# Mutational analysis of a nanobody designed against a Nocardia DUF4288 protein

The target was a DUF4288 domain-containing protein from Nocardia, with the sequence: MAKSPYIAITLFKFTSDAPDHVPLYREDTTLVYAESEEEARELAEVNFRSDEGSYKNEAGDSITVTPTAIIDVTASLTSDLSEGGDLYSRHFRDFEAYSKWETLLDD

The starting binder was a nanobody (VHH), with the sequence: EVQLVESGGGLVQPGGSLRLSCAASGGTSSSLNVGWFRQAPGKEREFVAAINWNKGKTAYADSVKGRFTISADNSKNTAYLQMNSLKPEDTAVYYCAKYDYYYLSDWGQGTLVTVSS

Computed backbone of the complex, before any changes:
Amino acid sequence: MAKSPYIAITLFKFTSDAPDHVPLYREDTTLVYAESEEEARELAEVNFRSDEGSYKNEAGDSITVTPTAIIDVTASLTSDLSEGGDLYSRHFRDFEAYSKWETLLDD
Amino acid sequence: EVQLVESGGGLVQPGGSLRLSCAASGGTSSSLNVGWFRQAPGKEREFVAAINWNKGKTAYADSVKGRFTISADNSKNTAYLQMNSLKPEDTAVYYCAKYDYYYLSDWGQGTLVTVSS
């Protein structure tokens, strides 16, 4: 079968041995190509686990990257990406919770 | 256009070791990036291990960490999966696939590993 575009959303936790450490979280949205959702999930798992590790930042702190969750893997809403289009949509009802989280919202 | 062939499977007792090979042919000219997957009868195929030479990274499923080691010899276009401390739960057909962060391709035909007394 031909490969189709899928969106994988993954969450990572960054922790440090620095004295004033506060955990940082990163949510990634990744375009992958697969013949099925099952294959897309397999690929998402490889990528998710491949980002586990540790490194030193510029200050010399040891940073540990912990794969935390695969949030979603689903077909892209637009299958032909050459002309643009919607990729991913998620519905929710609690705007107040959203407003507290989304710092780019101008209220 | 790339063909991957797995080998090295067989029957082994619990606690034993096997080394699987994934040999690439046909058009490969760069570092070999592959993932290993396995499928037991009646179960979904699951991730085992992957190697990405471009990023200098290896990855393992939690169920095999500390027991399995993935490596590659780019001069031979071959990746290896060293499997130690094998358990009956490791019984499966093992597949390799060429791995890119954005897709999997060129799946091999599989090699059977049976861990049984």
């Amino acid at each position: 079968m031909a490969k189709s575009p899928y969106i994988a959303i993954t969450l990572f936790k960054f922790t440090s041995d620095a004295p004033d450490h506060v955990p940082l979280y990163r949510e990634d949205t990744t375009l992958v190509y697969a013949e099925s959702e099952e294959e897309a999930r397999e690929l998402a798992e490889v990528n998710f686990r491949s980002d586990e590790g540790s490194y030193k930042n510029e200050a010399g702190d040891s940073i540990t990257v912990t794969p935390t969750a695969i949030i979603d893997v689903t077909a892209s809403l637009t299958s032909d990406l050459s002309e643009g289009g919607d990729l991913y949509s998620r519905h929710f009802r609690d705007f107040e919770a959203y407003s507290k989280w989304e710092t780019l919202l101008d209220d | 256009e790339v063909q991957l062939v797995e080998s090295g499977g067989g029957l082994v007792q619990p606690g034993g070791s096997l080394r699987l090979s994934c040999a690439a042919s046909g058009g490969t000219s760069s570092s070999l990036n592959v993932g290993w997957f396995r499928q037991a009868p009646g179960k979904e195929r699951e991730f085992v291990a992957a190697i990405n030479w471009n990023k200098g990274k290896t990855a393992y499923a939690d169920s095999v960490k500390g027991r399995f080691t993935i490596s590659a010899d780019n001069s031979k276009n071959t990746a290896y999966l060293q499997m130690n401390s094998l358990k009956p739960e490791d019984t499966a057909v093992y597949y390799c696939a060429k791995y890119d962060y954005y897709y999997l391709s060129d799946w091999g035909q599989g090699t059977l590993v049976t861990v049984s007394s």

The site centred on a target helix, where Leu43 and Val46 formed a hydrophobic patch among charged and polar residues. Binder framework residues Phe37, Arg45 and Phe47 lay against this helix, while CDR3 covered Leu43 and reached target Lys3, in a loop, and Tyr33, in a strand. Residues are numbered sequentially along each chain, not by an antibody scheme.

All structures and changes in binding were computed, and none was confirmed by measurement. Each mutant was made from the best binder so far, called the template.

## 1. Positions 59 and 104

Mutating Ala59 to Ser and Leu104 to Val was predicted to weaken affinity greatly. In the template, Ala59 of CDR2 lay against target Arg49 and Ser50, and Leu104 of CDR3 against target Leu43. The shorter valine may have reached Leu43 poorly, but the mutant could not be placed reliably, and neither mutation was kept.

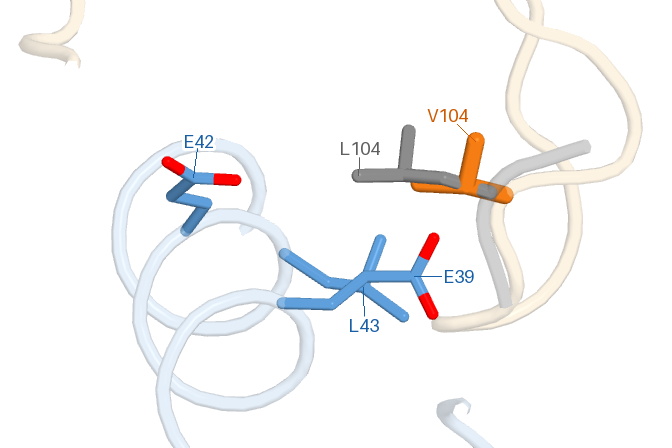
Leu104 to Val, with the old side chain gray, the new one orange, and target Glu39, Glu42 and Leu43 blue. Each close-up shows one of several predicted models, with close polar atoms joined by dashes; some don't hold up in repeat predictions, and the text doesn't count them.

## 2. Positions 102 and 104

Against the template, Tyr102 to Phe with Leu104 to Asp gave far weaker predicted binding. Tyr102 had hydrogen-bonded to target Tyr33 backbone to backbone, which phenylalanine could also do. Aspartate seemed the likelier cause, since it put a negative charge where leucine had met a hydrophobic residue on an acidic helix, but no dependable structure confirmed this.

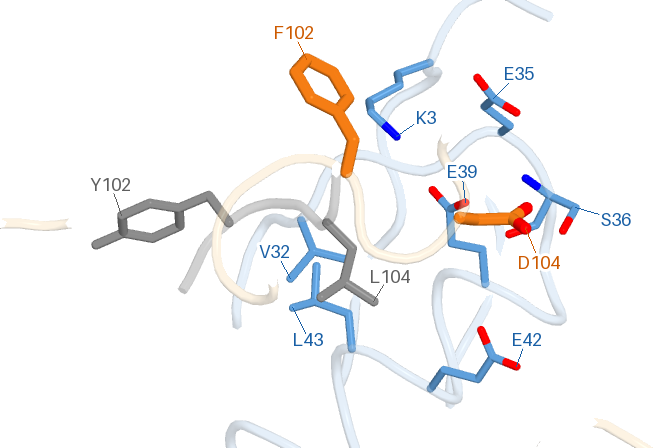
Leu104 to Asp and Tyr102 to Phe, overlaid on the template's pose near target Val32, Glu39 and Leu43.

## 3. Positions 101 and 103

The mutant carrying Tyr101 to Arg and Tyr103 to Phe was predicted to bind about as well as the template. Arg101 retained the packing and backbone hydrogen bond to target Asn47 and added a salt bridge to target Asp51. Phe103, like the tyrosine, rested on target Lys3 and Tyr33.

Elsewhere, binder Lys57 gained a hydrogen bond to the backbone of target Glu52, and binder Tyr102 met target Thr30. Why these additions brought no benefit was unclear, and the template was retained.

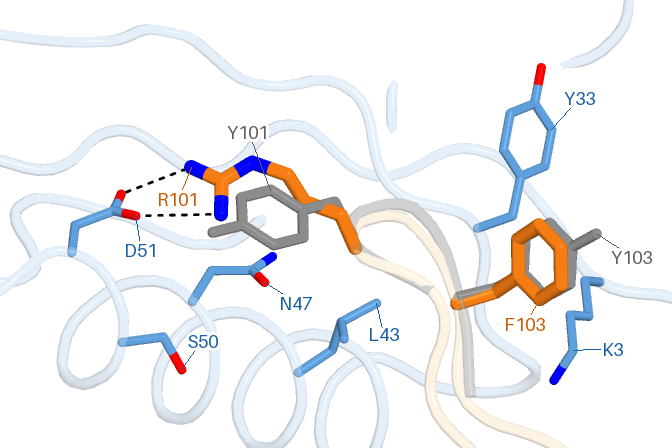
Tyr101 to Arg and Tyr103 to Phe, with target Lys3, Tyr33, Asn47 and Asp51.

## 4. Positions 102 and 104

Changing Tyr102 to Trp and Leu104 to Asn sharply lowered predicted affinity. No reliable complex emerged. Asparagine is close to leucine in size but polar, so it would be a poor partner for target Leu43. The larger tryptophan may also have disturbed the backbone pairing with target Tyr33.

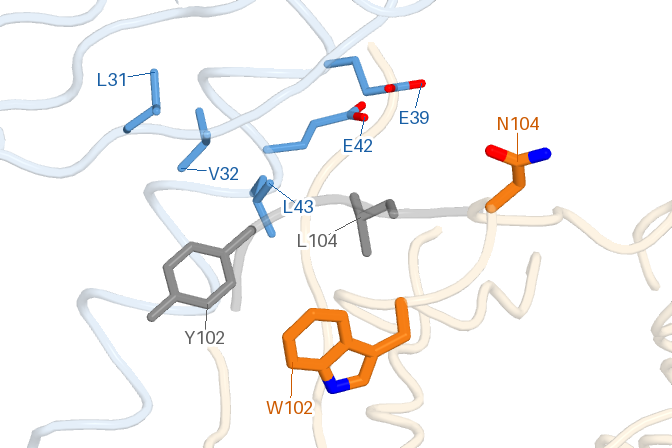
Leu104 to Asn and Tyr102 to Trp, overlaid on the template's pose near target Leu31, Val32 and Leu43.

## 5. Positions 57 and 101

Relative to the template, Lys57 to Gly with Tyr101 to Leu was computed to bind more weakly. Lys57 had only grazed target Ser50 and Asp51, whereas Tyr101 had lain against target Asn47. The mutant's placement was uncertain, but removing a positive charge and introducing an aliphatic side chain plausibly suited this polar end of the helix poorly.

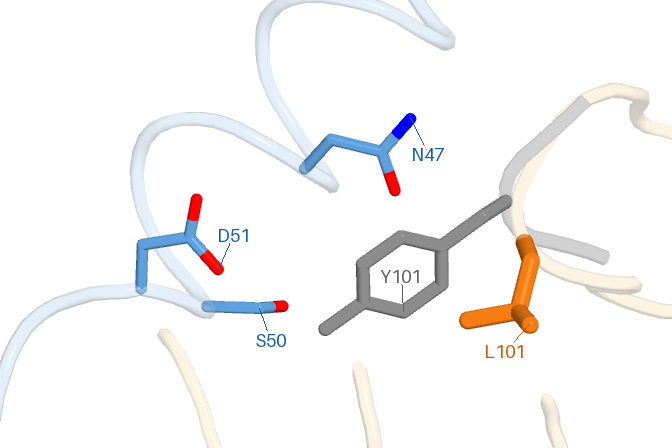
Tyr101 to Leu, with target Asn47, Ser50 and Asp51.

## 6. Positions 99 and 103

The mutant combining Tyr99 to Lys and Tyr103 to Val was a far weaker predicted binder. Tyr99 had covered target Leu43 and Val46, and Tyr103 had leaned on target Lys3 and Tyr33. The new contacts could not be established, although losing both rings and bringing a charge to the hydrophobic patch probably undid much of the CDR3 packing.

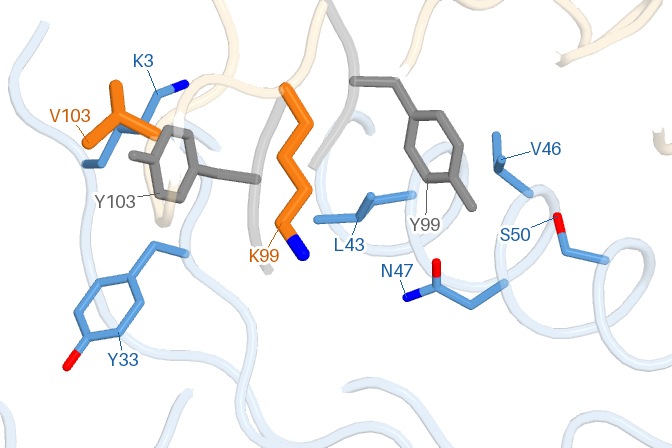
Tyr99 to Lys and Tyr103 to Val, overlaid on the template's pose near target Lys3, Tyr33, Leu43 and Val46.

## 7. Positions 59 and 100

Mutating Ala59 to Leu and Asp100 to Asn reduced predicted affinity. Ala59 had fitted against target Arg49 and Ser50, while Asp100 had scarcely reached target Leu43. Leucine may have been too bulky for the space occupied by a methyl group, though there was no trustworthy model in which to check this.

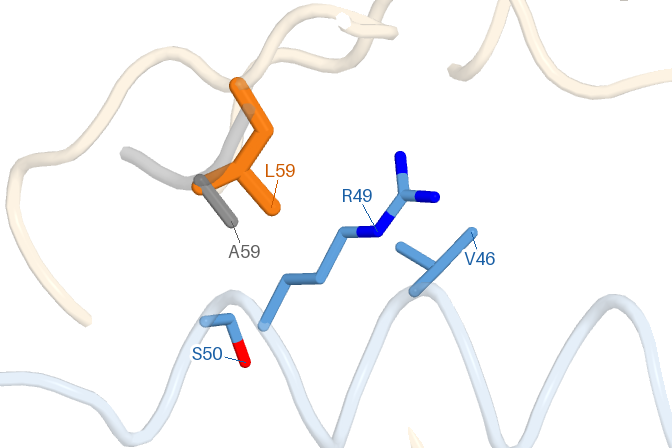
Ala59 to Leu, with target Val46, Arg49 and Ser50.

## 8. Positions 50 and 99

Compared with the template, Ala50 to Trp with Tyr99 to Asp gave much weaker computed binding. The binding geometry was unresolved. Aspartate replaced the ring over target Leu43 and Val46 with a short carboxylate, which is costly to bury. Tryptophan may have crowded target Val46, which binder Ala50 had only brushed.

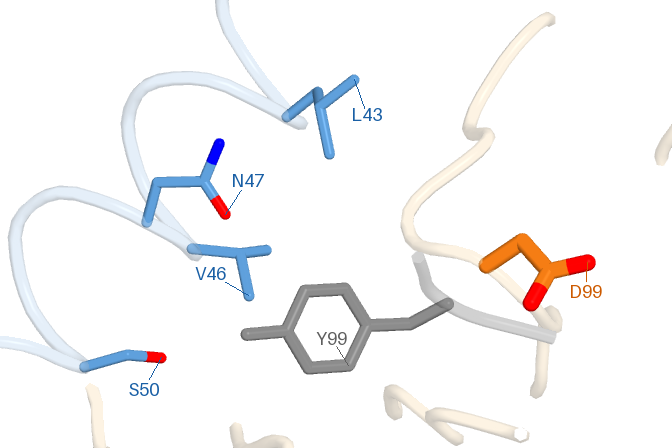
Tyr99 to Asp, overlaid on the template's pose near target Leu43 and Val46.

## 9. Positions 101 and 102

The mutant bearing Tyr101 to Arg and Tyr102 to Ser was the stronger predicted binder and became the template. Arg101 preserved the contacts with target Asn47 and formed a salt bridge with target Asp51. Ser102 kept the backbone hydrogen bond to target Tyr33, which evidently needed no ring, and binder Lys57 gained a hydrogen bond to the backbone of target Glu52.

Mutant 3 had made both new bonds without improving, so they were not a sufficient explanation. The difference presumably lay in having serine at 102, retaining tyrosine at 103, or both.

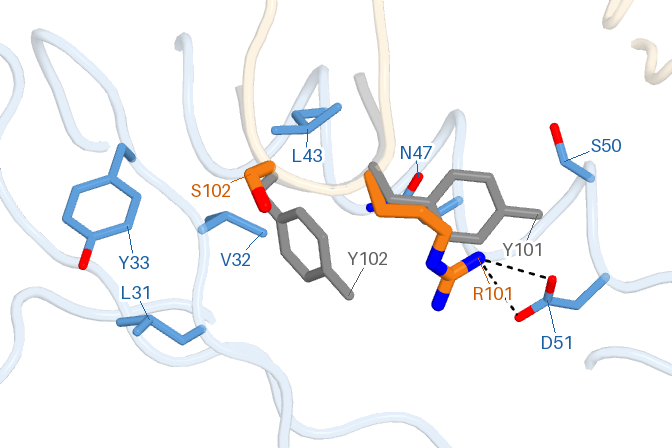
Tyr101 to Arg and Tyr102 to Ser, with target Tyr33, Asn47 and Asp51.

## 10. Positions 100 and 104

In the new template, changing Asp100 to Glu and Leu104 to Ser greatly weakened predicted affinity. Asp100 had made only glancing contact with target Leu43 and Asn47, and glutamate conserved its charge. Leu104 had packed against target Glu42 and Leu43, a surface that a small, polar serine could hardly cover. Serine was therefore the likelier cause, although the complex was poorly defined.

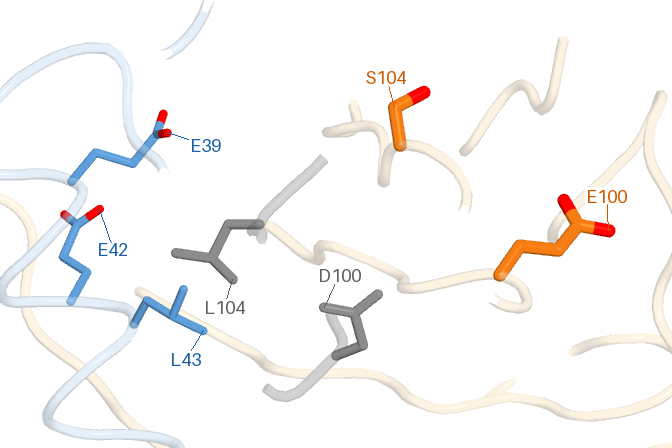
Leu104 to Ser and Asp100 to Glu, overlaid on the template's pose near target Glu39, Glu42 and Leu43.

## 11. Positions 59 and 101

Against the template, Ala59 to Gln with Arg101 to Tyr was predicted to bind far more weakly. No convincing arrangement was found. The reversion removed the charge that had paired with target Asp51, but tyrosine had been accommodated in the starting design, so crowding of target Arg49 and Ser50 by glutamine may also have contributed.

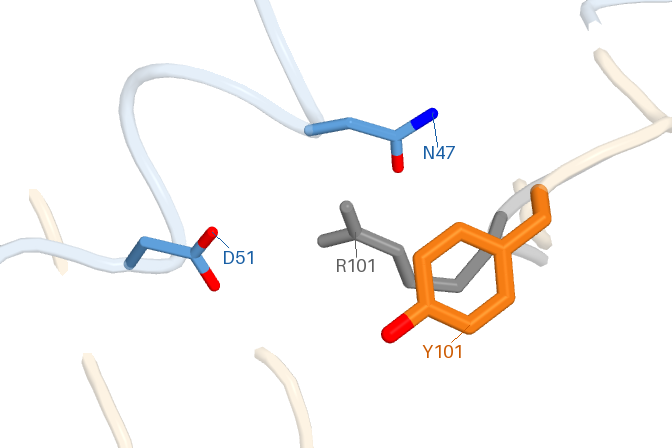
Arg101 to Tyr, with target Asn47 and Asp51.

## 12. Positions 59 and 104

The mutant with Ala59 to Leu and Leu104 to Met was computed to be a much weaker binder. Its contacts were indeterminate. As in mutant 7, leucine added bulk beside target Arg49 and Ser50. Methionine remained hydrophobic but, being unbranched and flexible, may have fitted target Glu42 and Leu43 less well. The two effects could not be separated.

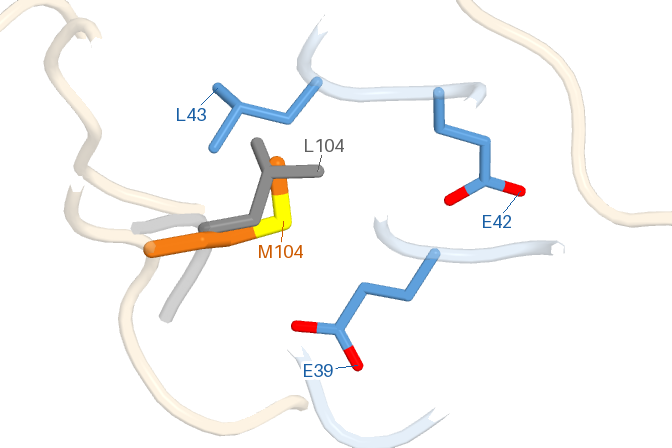
Leu104 to Met, with target Glu39, Glu42 and Leu43.

## 13. Positions 59 and 103

Mutating Ala59 to Asp and Tyr103 to Gly caused a large fall in predicted affinity. Aspartate might in principle have paired with target Arg49, but the mutant could not be positioned with confidence. Glycine removed the side chain that had rested on target Lys3 and Tyr33, and may have loosened the hydrogen-bonded CDR3 backbone on either side.

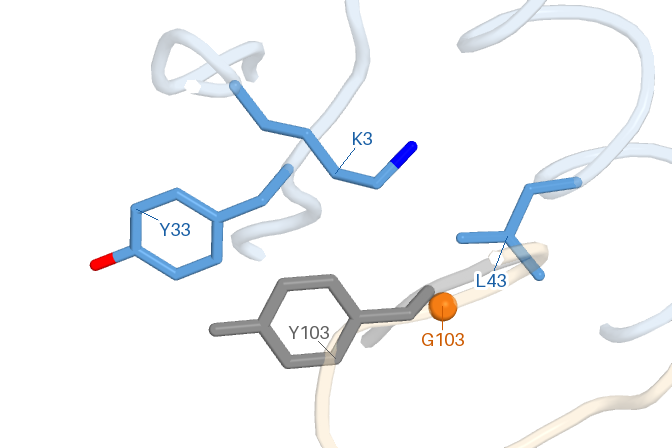
Tyr103 to Gly, overlaid on the template's pose near target Lys3, Tyr33 and Leu43.

## 14. Positions 100 and 104

Relative to the template, Asp100 to Ser with Leu104 to Ile gave stronger predicted binding, and both mutations were carried forward. Ile104 kept the backbone hydrogen bond to target Lys3 and the contact with Leu43, while its other packing partner changed from target Glu42 to Glu39. Binder Trp107 now hydrogen-bonded to Glu39 and lay against Glu42, and binder Tyr99 regained contact with Leu43.

Ser100 remained as peripheral as the aspartate, barely reaching target Leu43 and Asn47. Removing a negative charge near an acidic helix may have helped, as may the different branching of isoleucine, but neither mutation was examined alone.

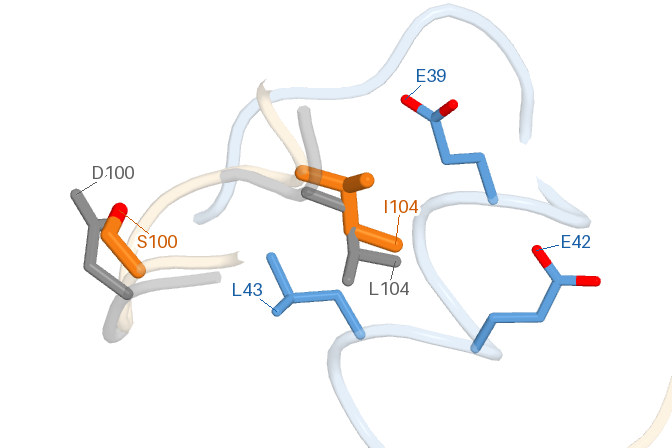
Leu104 to Ile and Asp100 to Ser, with target Glu39, Glu42 and Leu43.

## 15. Positions 55 and 99

Built from this template, the mutant carrying Lys55 to Arg and Tyr99 to Leu was the weaker predicted binder. Neither residue at 55 touched the target consistently, which pointed to position 99. Whereas tyrosine had covered target Leu43 and Val46, leucine only skimmed Val46.

Binder Ile104 also lost its packing against target Glu39 and Leu43, binder Trp107 lost its hydrogen bond, and binder Glu44 approached the like charge of target Glu38. The ring thus appeared to support the surrounding interface.

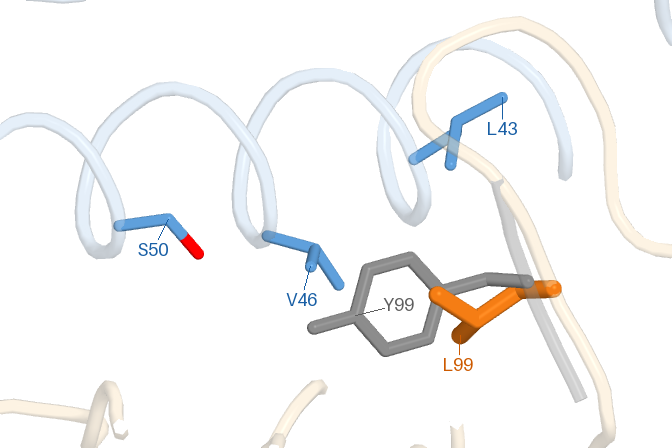
Tyr99 to Leu, with target Leu43, Val46 and Ser50.

## 16. Positions 100 and 104

Changing Ser100 to Ile and Ile104 to Val was predicted to weaken affinity severely, and the template was kept. No reliable structure was obtained. Valine is one carbon smaller than isoleucine and may have fallen short of target Glu39 and Leu43, consistent with mutant 1, although added bulk at 100 could also have distorted the loop.

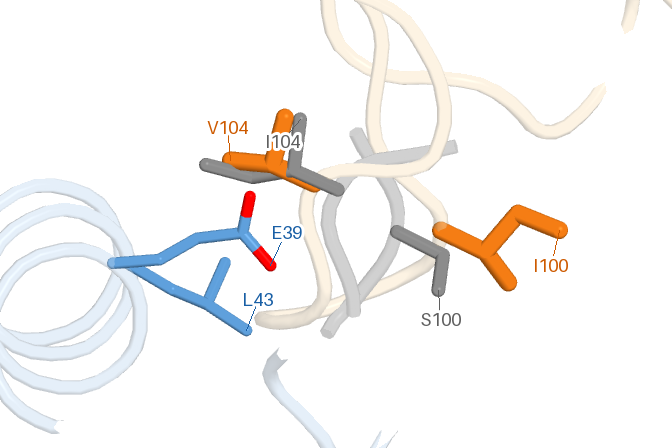
Ile104 to Val and Ser100 to Ile, overlaid on the template's pose near target Glu39 and Leu43.

## The final design and the preferences of the site

The best design was mutant 14, with the sequence: EVQLVESGGGLVQPGGSLRLSCAASGGTSSSLNVGWFRQAPGKEREFVAAINWNKGKTAYADSVKGRFTISADNSKNTAYLQMNSLKPEDTAVYYCAKYSRSYISDWGQGTLVTVSS

It combined Asp100 to Ser, Tyr101 to Arg, Tyr102 to Ser and Leu104 to Ile, all in CDR3. It was predicted to bind far more strongly than the starting design, and its interface was modelled with moderate confidence.

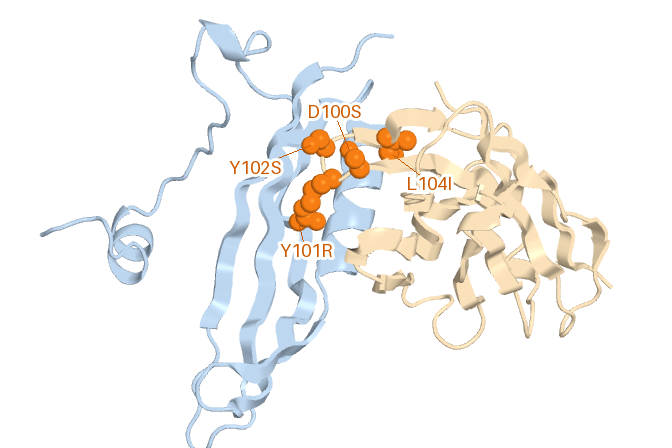
The final complex, with the target pale blue, the binder pale orange and the side chains that differ from the start as orange spheres.

Because mutations came in pairs, preferences at single positions remained inferences. The predictions favored covering the target's hydrophobic patch with tyrosine at binder position 99 and isoleucine or leucine at 104, and placing an aromatic ring at 103 against target Lys3 and Tyr33. They also favored Arg101, facing target Asp51, when combined with Ser102, together with serine at 100 and alanine at 59. Binder Phe37, Arg45, Phe47 and Trp107 completed the contact with the helix, while Lys57 and Lys65 engaged target Glu52.

The predictions disfavored every mutant that replaced Ala59 or Tyr99, removed the ring at 103, or put valine, methionine or a polar or charged side chain at 104.